# Shaping a minibinder against a PIN domain nuclease

The target is a PIN domain nuclease from Streptacidiphilus jiangxiensis, a component of a toxin-antitoxin system.

Target sequence: MTSSSLRAVPDASAVLAFVFDEQGAHAVEQLLPVSAIGTDNLTEVLVRCHARGYQRTGQELAADLQALGLQVVNGTTADQAARAAELVHLSKLEKDKHNGRTLARGDGQALALAERLGLPVVTGDTLWTELQHLVQVQIALFR

Starting binder, 65 residues: MTVEEVYEIALKEILENVKDEESKKFFLSVLEDRMEKYSDDVGGKIFEKKYEEIKKVIDEIQGKD

In silico complex, binder last:
């Protein structure tokens, strides 16, 4: 483990913006060496890369991301899983305030990991900033 | 492309694209830490003019003048 402290948990949208050179990619690039991601969110990134026609294997892409410094957090506690589910549920109770938008399962997982680690979560989804009152960590938009 | 140019591109993108002010401050803090680590890794004694210009912009936005 390097001497650098972790600074953030990016969601899948942030990592994908880097991989596909979308708007905000350069900001996310600077973040990757100090970022942590859970295995479920890593799976989502890899699946979406393949869906967009990426020819490399999931193992090769995961190795590339880790070589850039993205730290993969293995294991999910029961409390972390319950918290992710609670966040998804709470977002659904408020969906009318957000034009019917709610948190996906993976969104809840990224938020719960960030809360477990005490780190900001990084996303491109503005819905999350409307939900700041539900979460215990800073939500940062990379675009 | 030089490392300083990479940092300049990241600075410009943060300033132009990150609309939320608290998010912007967060990303600028990350960039500053990355620049400091790079400086330490290369011996800490050599500063390019561009590096210093980036640092001043970050400090001004963060209120570290």
């Amino acid at each position: 483990m390097t001497s650098s402290s972790l600074r953030a948990v990016p969601d899948a949208s942030a990592v994908l913006a880097f991989v596909f050179d979308e708007q905000g990619a350069h900001a996310v690039e600077q973040l990757l060496p100090v970022s942590a991601i859970g295995t479920d969110n890593l799976t989502e990134v890899l699946v979406r890369c393949h869906a967009r026609g990426y020819q490399r294997t999931g193992q090769e892409l995961a190795a590339d991301l880790q070589a850039l410094g993205l730290q993969v957090v293995n294991g999910t506690t029961a409390d972390q899983a319950a918290r992710a589910a609670e966040l998804v549920h709470l977002s659904k109770l408020e969906k009318d305030k957000h034009n019917g938008r709610t948190l996906a399962r993976g969104d809840g997982q990224a938020l719960a990991l960030a809360e477990r680690l005490g780190l900001p979560v990084v996303t491109g989804d503005t819905l999350w900033t409307e939900l700041q009152h539900l979460v215990q960590v800073q939500i940062a938009l990379f675009r | 492309m030089t490392v300083e140019e990479v940092y300049e591109i990241a600075l410009k993108e943060i300033l132009e694209n990150v609309k939320d002010e608290e998010s912007k401050k967060f990303f600028l803090s990350v960039l500053e830490d990355r620049m400091e680590k790079y400086s330490d890794d290369v011996g800490g004694k050599i500063f390019e003019k561009k590096y210093e210009e980036i640092k001043k912009v970050i400090d001004e936005i963060q209120g570290k003048d």

The site on the target comprised a helix bearing H26, A27, Q30 and L31, its flanking loops, and a largely hydrophobic patch around V122, A140 and F142. The binder covered it with two helices. Below, residues belong to the binder unless assigned to the target. All structures and outcomes here are predictions, with no affinity measurements behind them.

## The target helix and the hydrophobic patch

Round 1 tested E13Q+D33A. E13, in binder helix 1, had hydrogen-bonded to the backbone of target G24, H26 and A27, while D33, in helix 2, had formed a salt bridge with target R7. The calculation strongly disfavored the pair and gave no reliable complex. Backbone NH groups at the start of a helix suit a negative charge, so neutralizing E13 may have been costly.

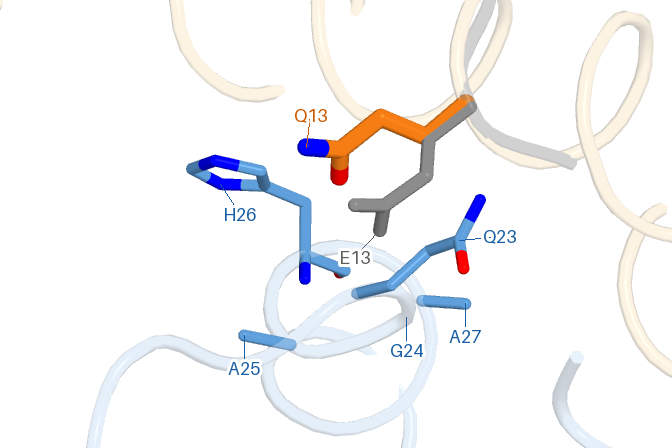
E13Q overlaid on the earlier pose near target G24, H26 and A27, with the old side chain gray, the new one orange and target residues blue. Only one of the repeated predictions is pictured each time, with dashes for its possible hydrogen bonds; the description keeps to bonds found in a majority of the models.

Round 2 introduced F27M+V30I in helix 2. F27 had rested against target A27, L31, V122 and F142, and V30 against target R7 and L31. The pair was computed to be favorable and became the running best. M27 kept only target A27 and F142, I30 added target Q30, and I14 and N17 reached target A27 and R143, respectively. Flexible methionine may have let the helices settle differently, although neither mutation was tested alone.

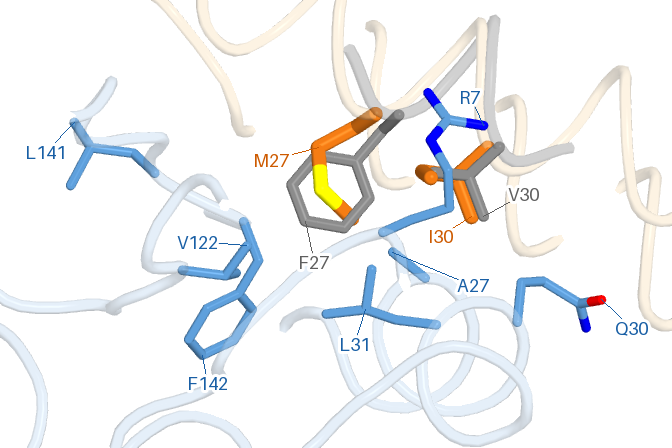
F27M+V30I among target R7, A27, Q30, L31 and F142.

Round 3 placed I9V+A10L+E13F in helix 1. I9 and A10 had touched target H26, while E13 bonded to its side chain and the nearby backbone. The set was strongly disfavored by the calculation, and its placement was uncertain. Phenylalanine cannot make those hydrogen bonds, and leucine may have added crowding.

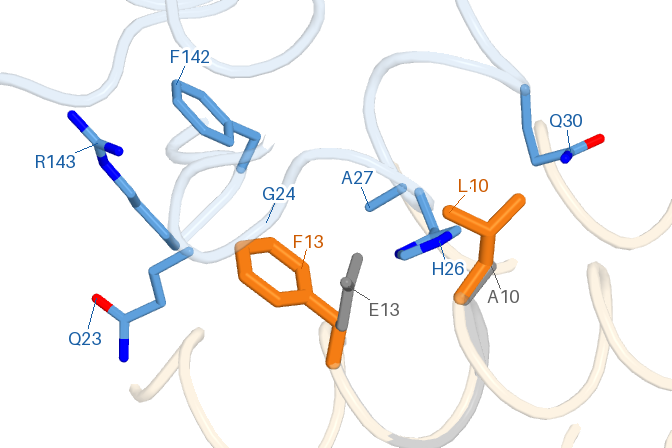
A10L+E13F overlaid on the earlier pose near target H26, A27 and Q30.

Round 4 tried A10V+E13R, again replacing residues that lay against target H26. This was computed to be highly unfavorable, with no dependable binding geometry. Positively charged arginine was probably a poor partner for the backbone NH groups.

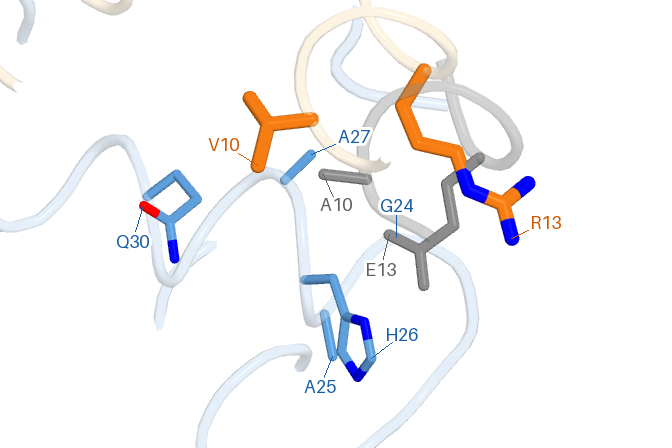
A10V+E13R beside target G24, H26, A27 and Q30.

Round 5 combined F26Y+M27E+R34Y in helix 2. F26 had contacted target A8, P120, V122 and A140; M27, target A27 and F142; and R34, target Q30 and P33. The calculation strongly disfavored the variant and could not place it reliably. Burying a hydroxyl and a charge against nonpolar residues was a plausible cause.

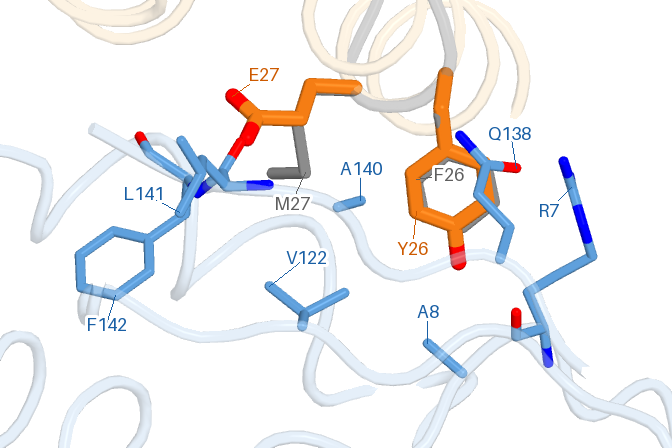
F26Y+M27E overlaid on the earlier pose near target V122, A140 and F142.

## The helix cap and the rim

Round 6 applied E13D+D33A+R34Q. E13 had capped the target helix by bonding to its exposed backbone, D33 had paired with target R7, and R34 had lain against target Q30 and P33. The calculation favored this set, which joined F27M+V30I in the running best. D13 bonded to the backbone of target G24 as well as H26 and A27. Q34 kept arginine's contacts, A33 only grazed target R7, and I30 gained target V34. The shorter acid may have fitted the cap better, though its contribution was not isolated. The salt bridge appeared dispensable, pointing to E13Q as the likelier problem in round 1.

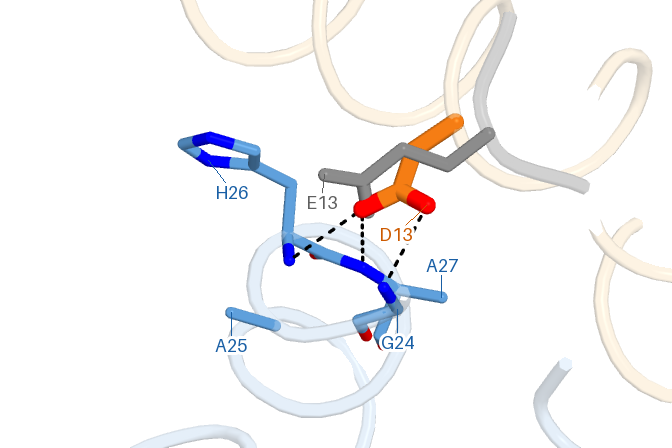
E13D beside target G24, A25, H26 and A27.

Round 7 examined V6S+L31Y. V6, in helix 1, had skimmed target Q30, and L31, in helix 2, had packed against it. The pair was computed to be very unfavorable. S6 brushed target E29 and Q30, Y31 scarcely reached that glutamine, and Q34 lost contact with it. I30 also left target V34. Looser packing along the rim may explain the result.

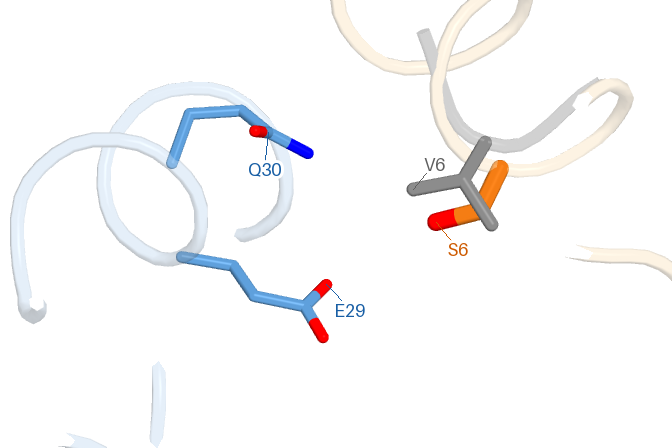
V6S near target E29 and Q30.

Round 8 made D13S+F26Y, changing the capping residue and the ring lying against target P120, V122 and A140. The calculation strongly disfavored the pair, leaving no trustworthy arrangement. Either the lost charge or the added hydroxyl in a nonpolar pocket could have been responsible.

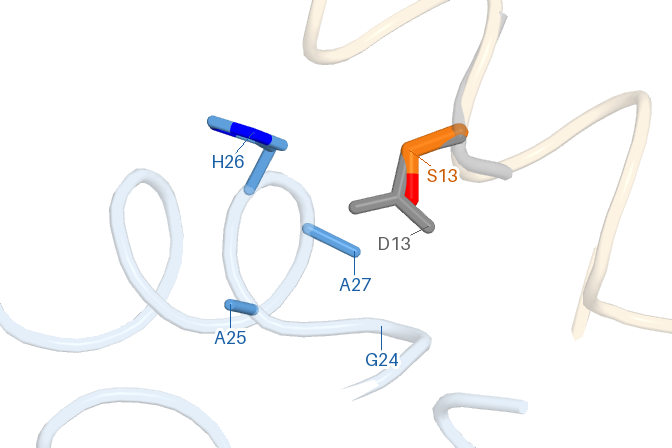
D13S overlaid on the earlier pose near target G24, H26 and A27.

Round 9 restored two starting residues through I30V+Q34R. I30 had touched target R7, L31 and V34, and Q34 target Q30 and P33. The change was computed to be roughly neutral, so the running best stayed. V30 retained only target L31, while R34 added a hydrogen bond to target Q30, perhaps offsetting the lost packing. D13 also lost its bonds to target G24 and A27, suggesting some latitude in the cap's geometry.

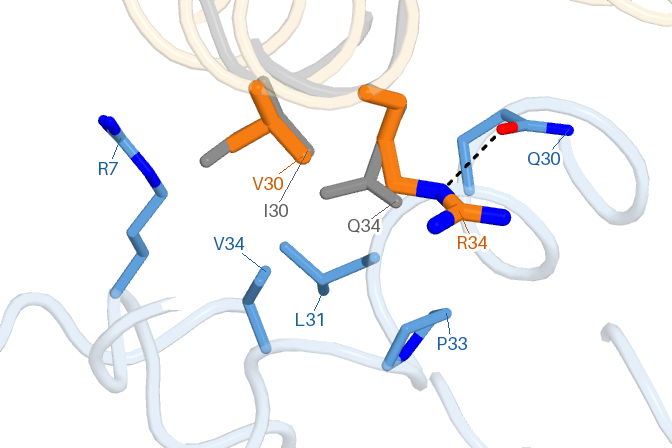
I30V+Q34R beside target Q30, L31, P33 and V34.

## The strand edge and neighboring loops

Round 10 tested I9T+S23L+F26W. I9 had touched target H26, and F26 had occupied the hydrophobic pocket. S23, in helix 2, had lain against target A140 and bonded to the backbone of target L141. The set was strongly disfavored by the calculation, with no convincing complex. Leucine lacks serine's hydroxyl, and both it and tryptophan may have been too bulky.

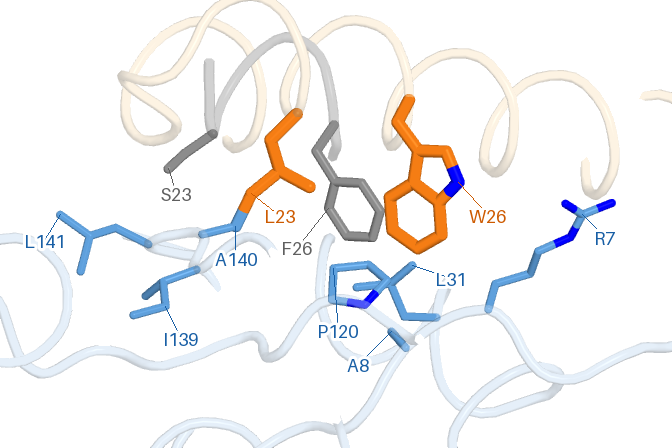
S23L+F26W near target P120, A140 and L141.

Round 11 introduced N17V+S23M+F26V. N17, in helix 1, had hydrogen-bonded to target Q23 and touched target R143, while S23 and F26 shared target A140. The result was computed to be highly unfavorable, and the binder's position was unresolved. Likely costs included a lost polar bond, crowding at the strand and an underfilled pocket.

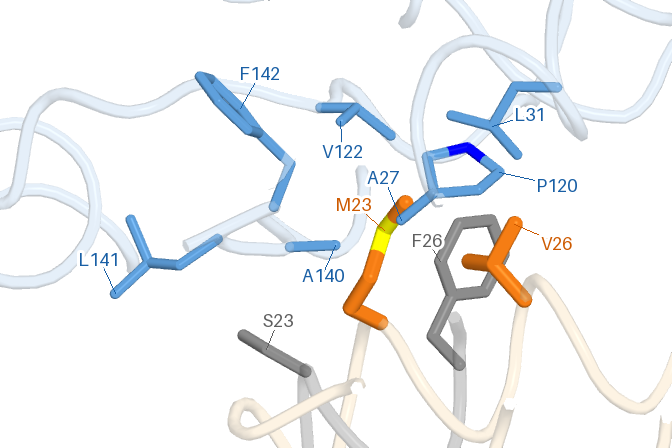
S23M+F26V among target V122, A140, L141 and F142.

Round 12 paired A10S+N17K. A10 had sat against target H26 and Q30, and N17 against target Q23 and R143. The calculation strongly disfavored the pair and settled on no clear arrangement. Lysine may have been repelled by target R143, while serine made a small packing site more polar.

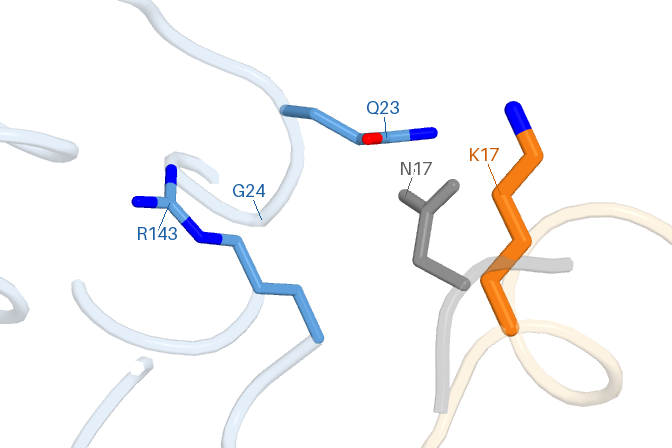
N17K overlaid on the earlier pose near target Q23 and R143.

Round 13 tried N17K+V18E+F26Y. N17 had bonded to target Q23, loop residue V18 had touched target F142 and R143, and F26 had filled the pocket. This was computed to be very unfavorable, without a reliable model of the contacts. New charges and a hydroxyl probably suited this partly nonpolar surface poorly.

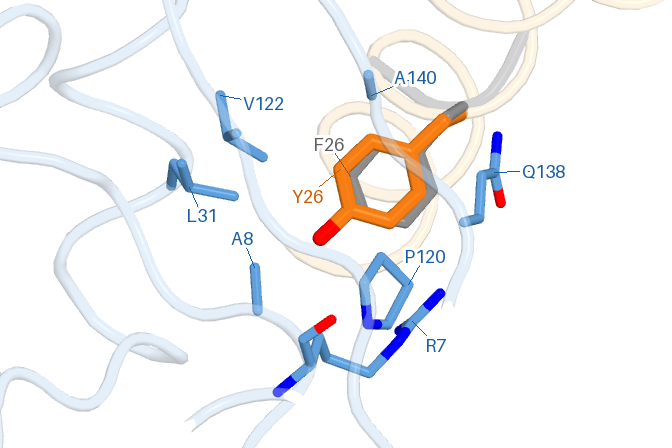
F26Y overlaid on the earlier pose near target A8, P120, V122 and A140.

## The central packing surface and its flanks

Round 14 combined A10S+S23M+M27V. A10 had met target H26 and Q30; S23, target A140 and L141; and M27, target A27 and F142. The calculation strongly disfavored the set, and docking was uncertain. Methionine may have been too large at the strand edge, and valine too short to span its site.

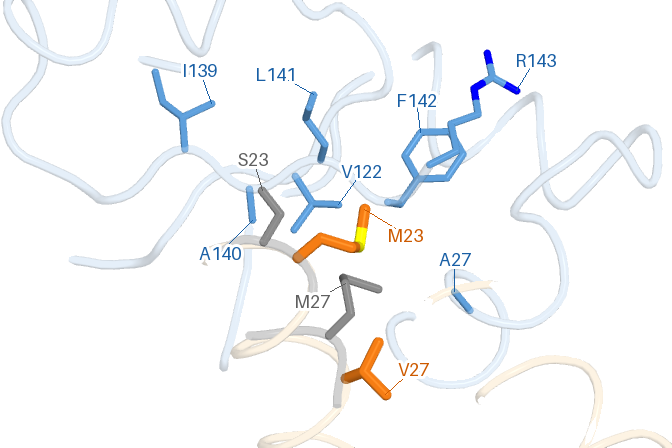
S23M+M27V overlaid on the earlier pose near target A27, L141 and F142.

Round 15 made F26L+M27Y+Q34K. F26 and M27 had covered the hydrophobic patch, and Q34 had touched target Q30 and P33. The variant was computed to be highly unfavorable and lacked a credible placement. Because phenylalanine had fitted at position 27, tyrosine's hydroxyl or the loss of the F26 ring seemed a likelier cause than aromatic bulk alone.

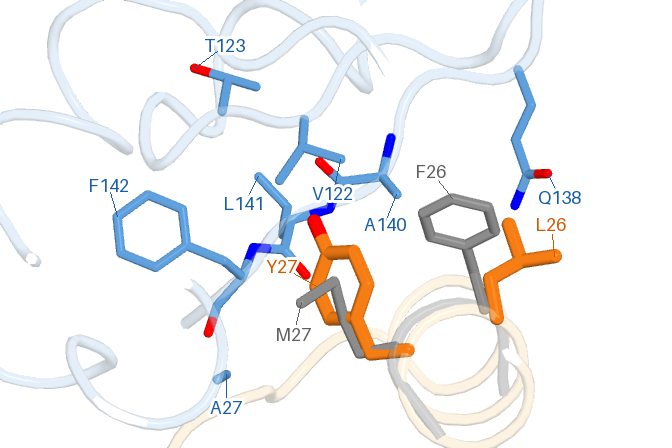
F26L+M27Y overlaid on the earlier pose near target V122, A140 and F142.

Round 16 examined Y7L+I30E. Y7, in helix 1, had leaned on target Q30, and I30 on target R7, L31 and V34. The pair was strongly disfavored by the calculation, with no well-defined complex. Despite the nearby arginine, burying glutamate against hydrophobic side chains was probably costly.

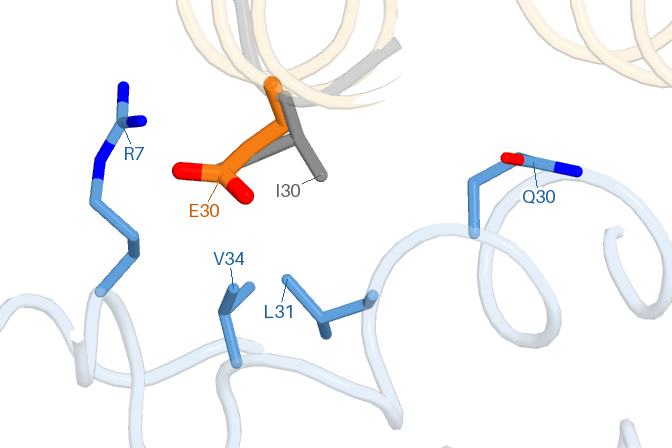
I30E overlaid on the earlier pose near target R7, L31 and V34.

Round 17 applied I9P+N17V+F26M. I9 had contacted target H26, N17 had bonded to target Q23, and F26 had spanned target A8, P120, V122, Q138 and A140. The set was computed to be very unfavorable. The binder shifted, with M26 keeping only target Q138 and A140 and M27 moving onto target L31, V122 and A140. P9 and V17 retained their packing partners, but the bond to target Q23 disappeared. Poorer pocket filling and helix strain from proline may both have contributed.

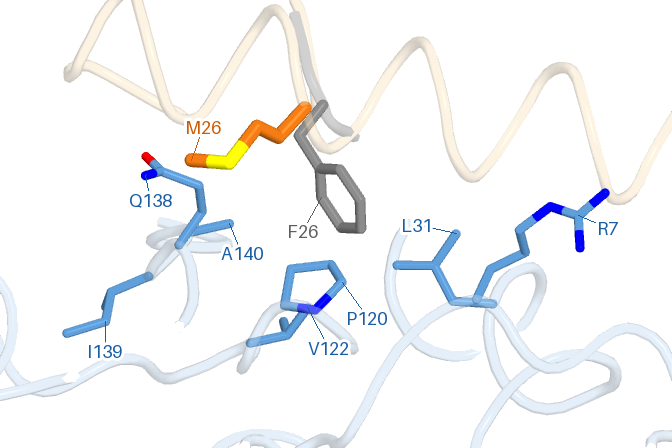
F26M near target P120, V122, Q138 and A140.

Round 18 tested I30L+Q34N. I30 had packed against target R7, L31 and V34, and Q34 against target Q30 and P33. The calculation strongly disfavored these conservative mutations. N34 hydrogen-bonded to target Q30 but left target P33, L30 lost target V34, and F26 lost target A8 and V122. The new bonds apparently could not compensate for packing losses that extended into the pocket.

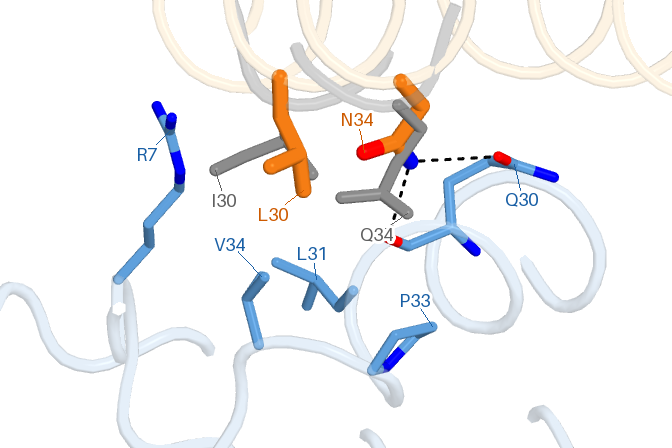
I30L+Q34N beside target Q30, L31, P33 and V34.

## The whole interface

The best design overall came from round 6 and carried E13D+F27M+V30I+D33A+R34Q. The calculation strongly favored it over the start and predicted its interface with confidence.

Final binder: MTVEEVYEIALKDILENVKDEESKKFMLSILEAQMEKYSDDVGGKIFEKKYEEIKKVIDEIQGKD

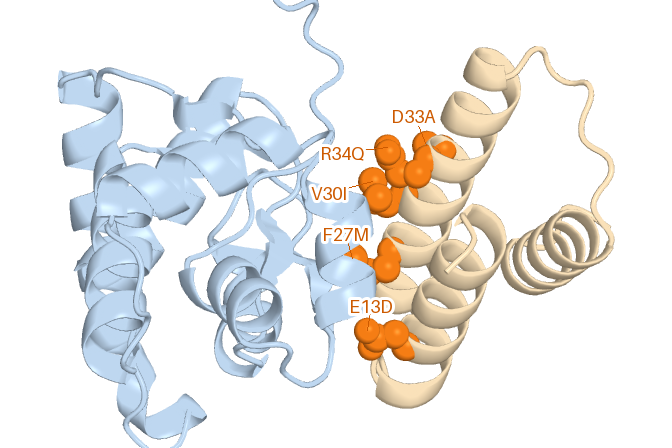
The final complex, with the target pale blue, the binder pale orange and side chains differing from the start as orange spheres.

The predictions favor an acid at binder position 13, aspartate in the best design, to cap the target helix. They also favor a hydrophobic center with phenylalanine at 26, methionine at 27 and isoleucine or valine at 30. Around it, the preferred pattern is a small alanine at 10, asparagine at 17 for target Q23, serine at 23 for the backbone of target L141, and nonpolar residues at 18 and 31. Position 34 can hold glutamine or arginine, and position 33 need not form a salt bridge.

Because mutations always came in groups, these individual preferences remain inferences. Taken together, the predictions argue against removing the capping charge, enlarging position 23, replacing the F26 ring or putting charged groups into the hydrophobic center.